A lysine sits on a strand at the very start of our target, putting a positive charge beside a largely hydrophobic patch where that strand meets a helix. The target is TsaE from Gammaproteobacteria, a protein of tRNA threonylcarbamoyladenosine biosynthesis, and the binder was a nanobody of 116 residues. Every structure and outcome you will hear about was computed, by comparing predicted interfaces, and none was measured.

The target sequence: MKKYLPSTEATEQFGAALWTLLPEKGVIFLQGDLGMGKTTLVRGFLRASGFKGAVKSPTFTLVEEYTLGERKIFHFDLYRLNDPEELEWIGIRDYFEQNCLCFIEWAERGTGFLPQPELIISLTAEGLGRNIRFNTVSHD

The starting nanobody: QVQLQESGGGLVQAGGSLRLSCAASGNTSGIEVVGWYRQAPGKEREFVAGIFGDFTSYADSVKGRFTISRDNAKNTVYLQMNSLKPEDTAVYYCAAFDDDSYGIYWGQGTQVTVSS

The predicted pose of the binder on its target:
């Protein structure tokens, strides 16, 4: 599934659309080069959910947590991960066991320590904008 | 600019089925993403199902029982609810994301009551 997003504003607004698409629990991989709008999508999602605080990129913190009533959102960025085993040090499995939705940027850096995602969302450049693509992952 | 109207709710016995409809009217050209939410008395609104083109998603509590579908010719999204349980009792809302205004529009809701 593919859609063109002509601007950063459009990317953020489509992030709001994810509120109507995504379940309360699951693992979502966000793919795209640096600056493609992965954090912008998450910001839009959180704003649609009613979150009013600042949305920070987790590039340096590894994870940002957001509580929305009974729902929890975790936003990971593994870009600076040196060794996937570092995920064990932070107890990554405990995050996935919670009733939460997890967005993971740069998931390939954590190979071997992440569950299979419910959905992979990819952002790629096209002209002055971005193409967003949804790829579902089957679970047996 | 966009109006959403839910219909198809009602009273049904446990194990039964209902089909909800979400009809969109007004300037519907930018409506590609539609979802269903529900709210039981005293609870927060919760996600039920969503549709975007061929992509569909479901809350764990309804997977295998509920099916979301779309008829583009009618500007209508459906929620087929099978094997209904008393826990499914709620007001069901549709929501649509409008690409043109970048807004989310909500319907007024339709009551579903499942008796044991």
């Amino acid at each position: 599934m593919k859609k063109y997003l002509p601007s950063t504003e459009a990317t953020e607004q489509f992030g709001a659309a994810l509120w109507t698409l995504l379940p309360e629990k699951g693992v979502i991989f966000l793919q795209g080069d640096l600056g493609m709008g992965k954090t912008t999508l998450v910001r839009g999602f959180l704003r649609a959910s009613g979150f009013k605080g600042a949305v920070k990129s987790p590039t340096f913190t590894l994870v940002e947590e957001y509580t929305l009533g009974e729902r929890k959102i975790f936003h990971f960025d593994l870009y600076r991960l040196n060794d996937p085993e570092e995920l064990e040090w932070i107890g990554i499995r405990d995050y996935f066991e919670q009733n939460c939705l997890c967005f993971i940027e740069w998931a390939e850096r954590g190979t071997g320590f992440l569950p299979q995602p419910e959905l992979i969302i990819s952002l790629t450049a096209e002209g002055l904008g971005r193409n967003i693509r949804f790829n579902t992952v089957s679970h047996d | 600019q966009v109006q959403l109207q839910e219909s198809g709710g009602g009273l049904v016995q446990a194990g039964g089925s209902l089909r909800l409809s979400c009809a969109a009217s007004g300037n519907t050209s930018g409506i590609e993403v539609v979802g269903w939410y529900r709210q039981a008395p005293g609870k927060e609104r919760e996600f039920v199902a969503g549709i975007f083109g061929d992509f569909t998603s479901y809350a764990d509590s309804v997977k295998g029982r509920f099916t979301i579908s779309r008829d583009n010719a009618k500007n209508t999204v459906y929620l087929q609810m099978n094997s209904l349980k008393p826990e499914d009792t709620a007001v069901y809302y549709c929501a649509a994301f409008d690409d043109d205004s970048y807004g989310i529009y909500w319907g007024q809701g339709t009551q579903v009551t499942v008796s044991s």

I number each chain sequentially, without an antibody numbering scheme. That lysine was the target's K3, and at the start it formed salt bridges with the binder's E32 in CDR1 and D99 in CDR3. From CDR2, F52 and F55 covered the patch around the target's L21 and F134, while framework residues Y37 and F47 lay against the end of the helix. Each variant was built on the best design so far, which I call the incumbent, and compared with it.

Checked in silico, F97Y with Y102H looked like an upgrade. Both CDR3 positions had packed on the target's helix, F97 on Q13 and A17, and Y102 on Q13. The new rings kept that packing and added hydrogen bonds, Y97 to the backbone of Q13 and H102 to the same glutamine. Rings with polar edges plausibly suited this partly polar surface, though I cannot divide the credit. Both replacements were carried forward.

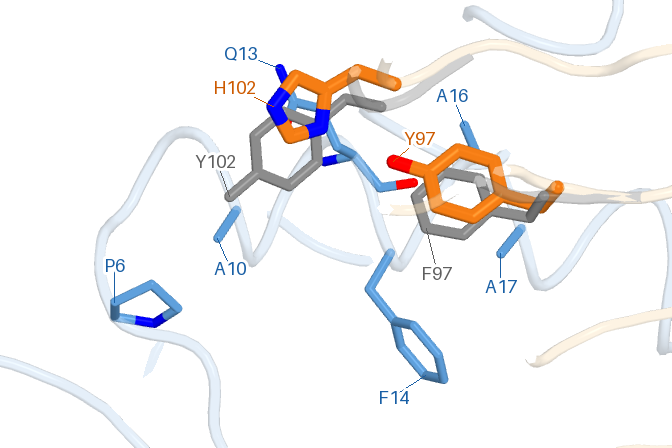
F97Y and Y102H beside the target's Q13 and A17, with old side chains in gray, new ones in orange and target residues in blue. Only one of the repeated predictions is pictured each time, with dashes for its possible hydrogen bonds; a bond that most other predictions lack is treated as absent in the text.

With V33F and F55W, predicted affinity went down. In CDR1, V33 had packed on the target's A17 and L21, whereas phenylalanine lay on M1 and F134. Tryptophan at 55 kept L119 and T136 but traded L21 and F134 for P23 and E118. The pose shifted, and despite some new contacts along the helix, the binder's F47 lost a backbone hydrogen bond to E24. The added bulk may have displaced a good fit, and the incumbent stayed.

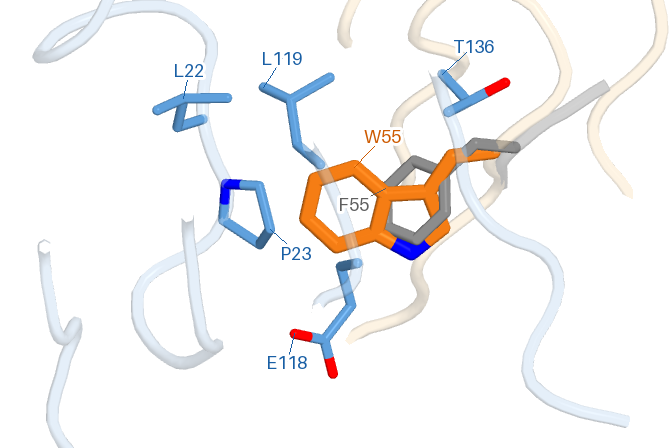
F55W near the target's P23, E118, L119 and T136, with the old binder laid onto the new pose.

The model classed V34Q with G50K as strongly affinity-reducing. V34 in CDR1 had only grazed the target's T20, and G50 in CDR2 had grazed T20 and L21. The variant could not be placed confidently, so there were no new contacts to read. Long polar side chains may have crowded the helix end or disturbed the nanobody's own fold.

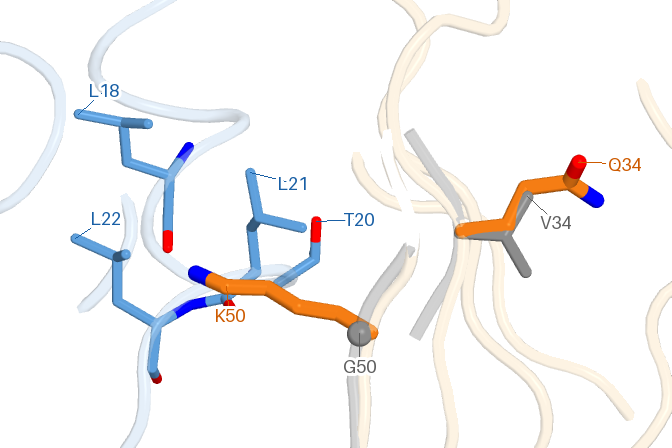
V34Q and G50K near the target's T20 and L21, with the variant laid onto the earlier pose.

Against the incumbent, the F52L and F55V variant lost heavily on predicted affinity. F52 had spread over the target's M1, K3, F14, L21 and F134, and F55 over L21, L119, F134 and T136. With smaller aliphatic side chains, no reliable pose emerged. I infer that hydrophobicity alone was insufficient, and that at least one of these broad rings was needed to cover the patch.

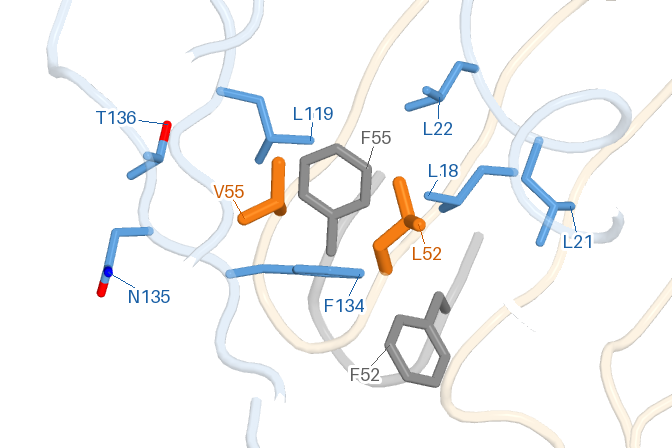
F52L and F55V beside the target's L21, L119, F134 and T136.

Introduced together, G35Q and D54L were a large setback for modelled binding. G35 in CDR1 had just brushed the target's T20, D54 in CDR2 had just brushed M1, and the model found no convincing arrangement for the variant. Such faint contacts explained little, although a glutamine may not have fitted where glycine had been.

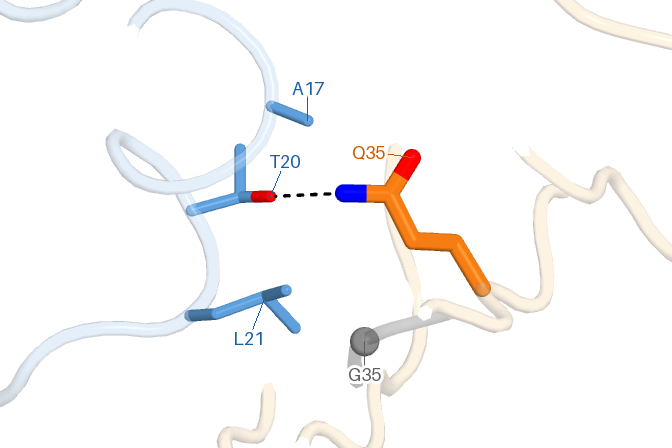
G35Q near the target's A17, T20 and L21.

D99R, checked computationally, looked like a downgrade. The aspartate's salt bridge to the target's K3 disappeared, and arginine made only a glancing contact with Q13. A long, positive side chain was presumably a poor neighbour for a lysine, so D99 stayed.

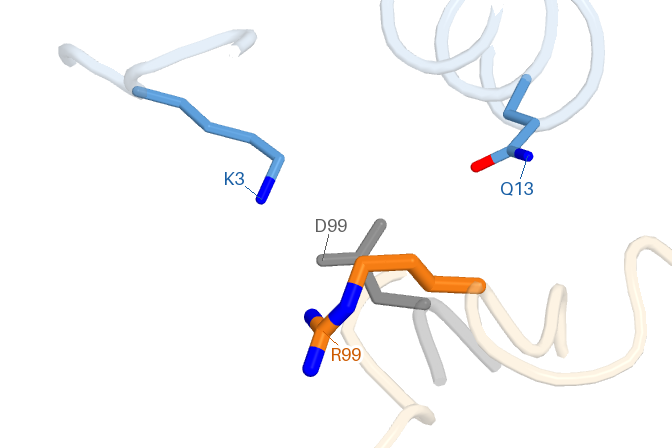
D99R with the target's K3 and Q13.

For G53W, predicted affinity fell sharply. This CDR2 glycine had hardly reached the target's M1, and with tryptophan there the complex had no trustworthy pose. Glycine takes up little room and allows backbone angles that other residues resist, and either property may have mattered right beside the binder's F52.

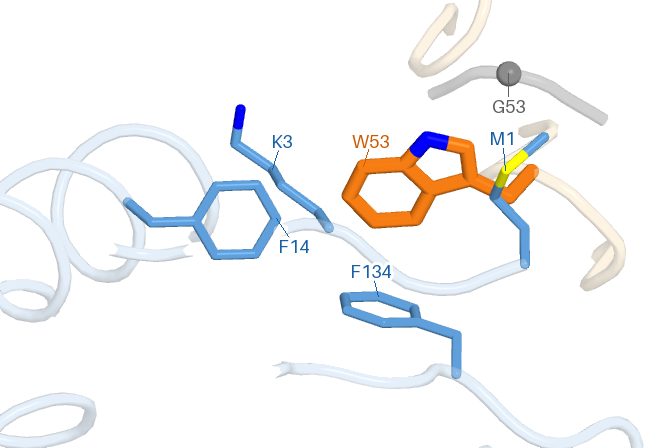
G53W near the target's M1, K3, F14 and F134.

D99N was classed as affinity-neutral in the prediction. Asparagine gave up the salt bridge and merely skimmed the target's K3 and Q13. So the charge pair was dispensable in this design, perhaps because asparagine kept aspartate's size and shape while the binder's E32 was still available to the lysine. A tie left the incumbent in place.

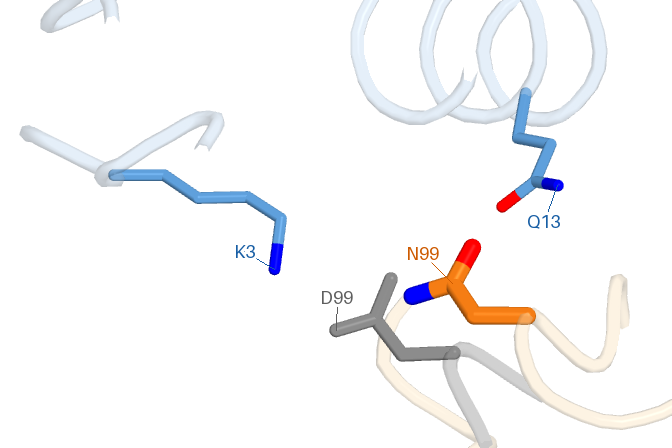
D99N with the target's K3 and Q13.

The F52R variant lost to the incumbent on predicted affinity by a wide margin. Phenylalanine had packed against the target's F14, L21 and F134, as well as M1 and K3, while the arginine variant could not be positioned with confidence. It probably suffered both from losing the ring and from bringing a positive charge into a greasy patch beside a lysine.

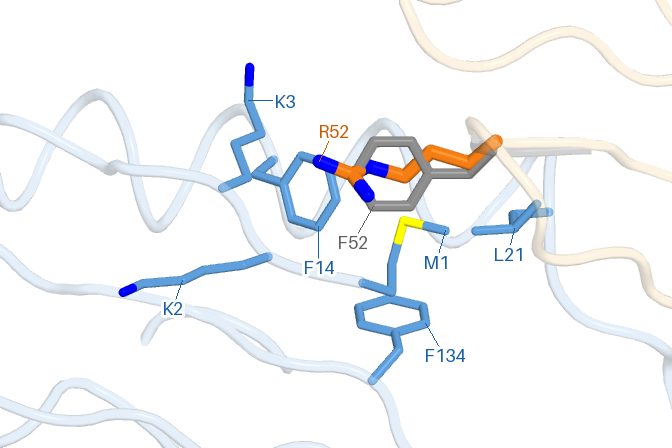
F52R near the target's K3, F14, L21 and F134, with the variant laid onto the earlier pose.

Introduced alone, G50N was a major setback for computed binding. The glycine had sat at the edge of contact with the target's T20 and L21, and asparagine left no credible pose. Together with the earlier variant carrying lysine here, this suggested little room for a polar side chain, however little the glycine itself touched.

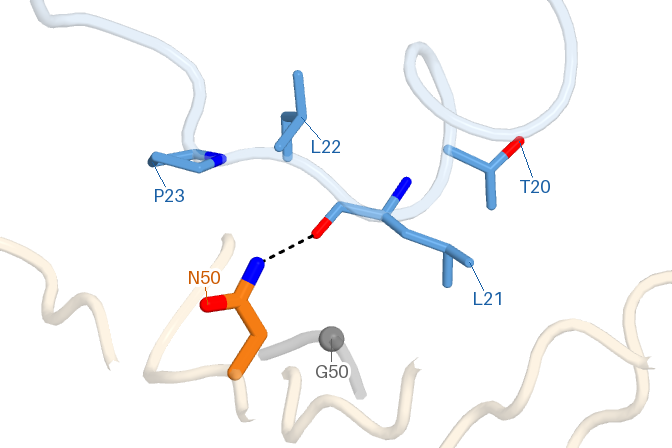
G50N near the target's T20, L21, L22 and P23.

In silico, I104F looked like an upgrade. Isoleucine at this CDR3 position had packed on the target's T20, and phenylalanine kept that contact while reaching A16 and A48. Alanines leave shallow nonpolar surfaces, which the larger ring probably covered better. This variant became the incumbent.

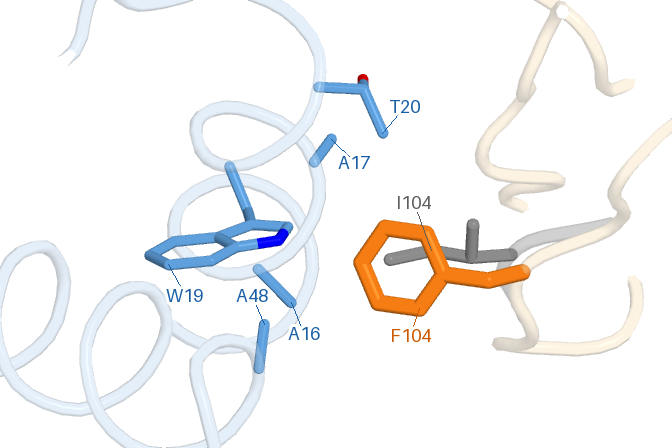
I104F with the target's A16, T20 and A48.

With S57L and F104I, predicted affinity went up. In CDR2, S57 had hydrogen-bonded to the backbone of the target's L21, whereas leucine packed on P23 and E118. The restored I104 left A16 and A48 and lay on A17, T20 and L21. The pose shifted, moving the binder's Y37 from the backbone of W19 to that of T20 and L21, and bringing F55 onto N135.

Because position 104 had simply reverted, this variant differed from the incumbent before I104F only by S57L. That pointed to the leucine, whose nonpolar surface plausibly suited the proline. Both replacements were kept, though phenylalanine at 104 was never tested alongside L57.

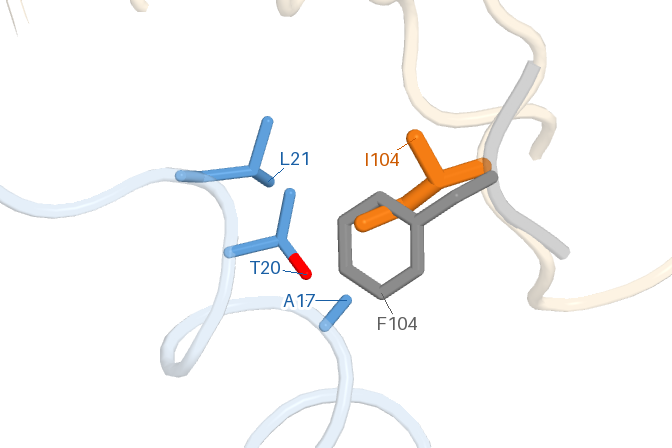
F104I with the target's A17, T20 and L21, with the old binder laid onto the new pose.

The model classed E32D as affinity-enhancing. Aspartate kept glutamate's salt bridge to the target's K3 and also packed on M1. The binder's V33 gained K3 and F134, and F52 gained L22, although F55 let go of L119. Carrying the same charge on a shorter side chain may have drawn CDR1 closer to the strand. This became the new incumbent.

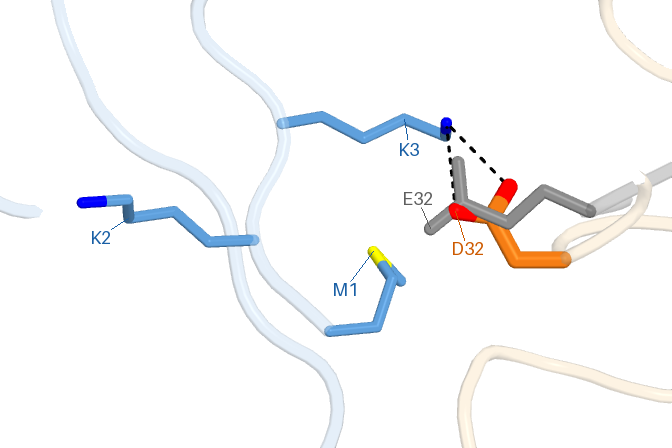
E32D beside the target's M1, K2 and K3.

Against that incumbent, G53L with D99R lost badly on predicted affinity. G53 had lightly touched the target's M1 and F134, D99 had paired with K3, and the variant yielded no dependable pose. Each position had already fared poorly with a bulkier residue, so both replacements may have contributed.

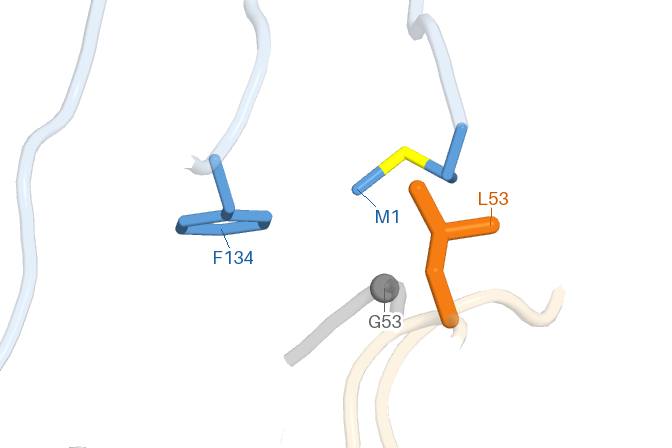
G53L near the target's M1 and F134, with the variant laid onto the earlier pose.

Introduced as a pair, G53Q and L57T were a large setback for predicted binding. Where glycine had made little contact, glutamine packed on the target's M1 and hydrogen-bonded to the backbone of K2. Threonine abandoned leucine's packing on P23 and E118 for L21, bonding to its backbone as serine once had. The pose shifted, and the binder's V33 slid from K3 and F134 back onto the helix. The new hydrogen bonds apparently did not make up for the lost fit, and the pair was dropped.

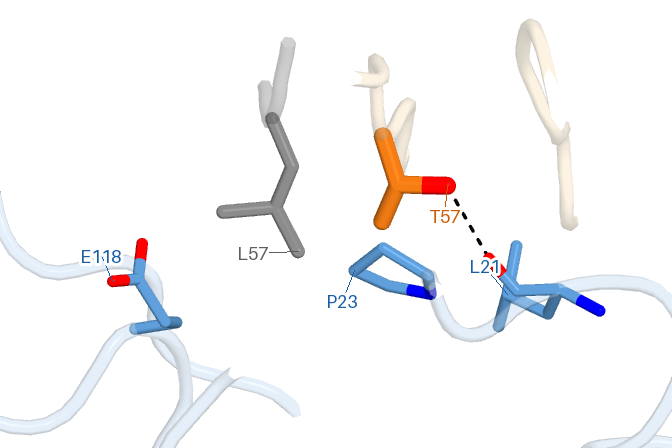
L57T with the target's L21, P23 and E118.

Checked in the model, D99S looked like a downgrade. Serine still packed on the target's K3, but with a hydrogen bond in place of the salt bridge. Meanwhile the binder's V33 lost K3, and Y37 lost its hold on T20. Given the earlier tie with asparagine, I suspect those rearrangements mattered as well as the missing charge.

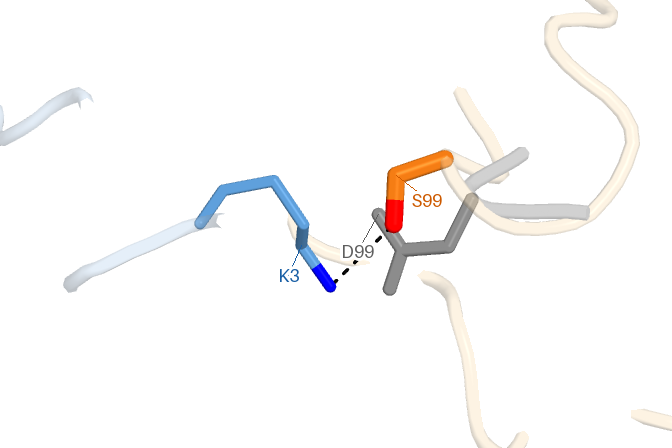
D99S beside the target's K3.

For D99H, predicted affinity dropped steeply. Histidine lost the salt bridge to the target's K3 and scarcely reached Q13. The pose moved, pulling the binder's V33 off K3 and F134 and bringing its E44 near the target's like-charged E70. Across this position, only the residue shaped like aspartate had held level, which suggested that fit mattered, although asparagine was tested on an earlier incumbent.

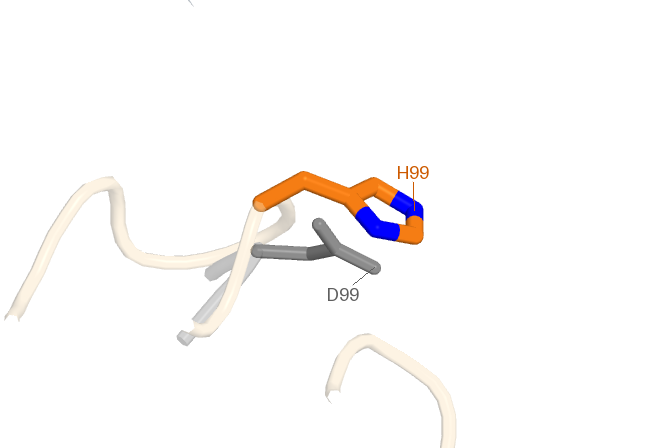
D99H, with the old binder laid onto the new pose and no target residue close enough to be drawn.

The best design overall was therefore the E32D variant, which also carried S57L, F97Y and Y102H. Its interface was confidently modelled, and it was predicted to bind far better than the start.

The final sequence: QVQLQESGGGLVQAGGSLRLSCAASGNTSGIDVVGWYRQAPGKEREFVAGIFGDFTLYADSVKGRFTISRDNAKNTVYLQMNSLKPEDTAVYYCAAYDDDSHGIYWGQGTQVTVSS

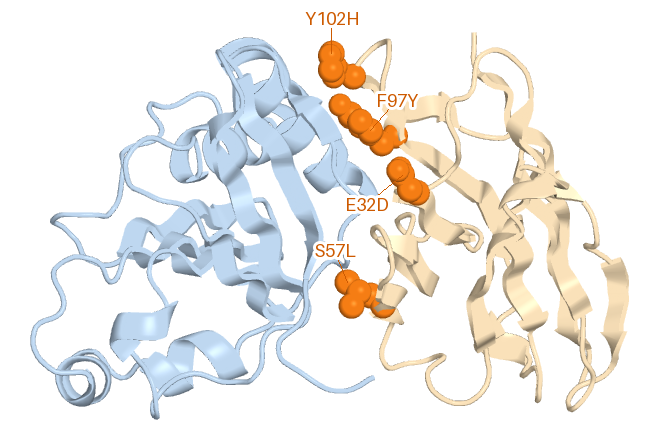
The whole final complex, with the target in pale blue, the binder in pale orange and side chains that differ from the start as orange spheres.

So what did this target want? At its K3, the predictions favored short acidic side chains at binder positions 32 and 99, with asparagine tolerated at 99 in an earlier design. Over its L21, L119 and F134, they favored keeping phenylalanines at 52 and 55, and against its P23, a leucine at 57. Along its helix, they favored polar rings at 97 and 102, although these ended up packing without their first hydrogen bonds, and a hydrophobic residue at 104. The binder's Y37 and F47 supplied backbone hydrogen bonds around the helix end, and D60 paired with the target's K25, though none of these was varied.

The predictions argued against arginine at 52, against arginine, serine or histidine at 99, and against enlarging 33 and 55 together or shrinking 52 and 55 together. They also favored leaving the binder's glycines alone, clearly at 50 and 53 and tentatively at 35, since every variant that replaced one fared far worse.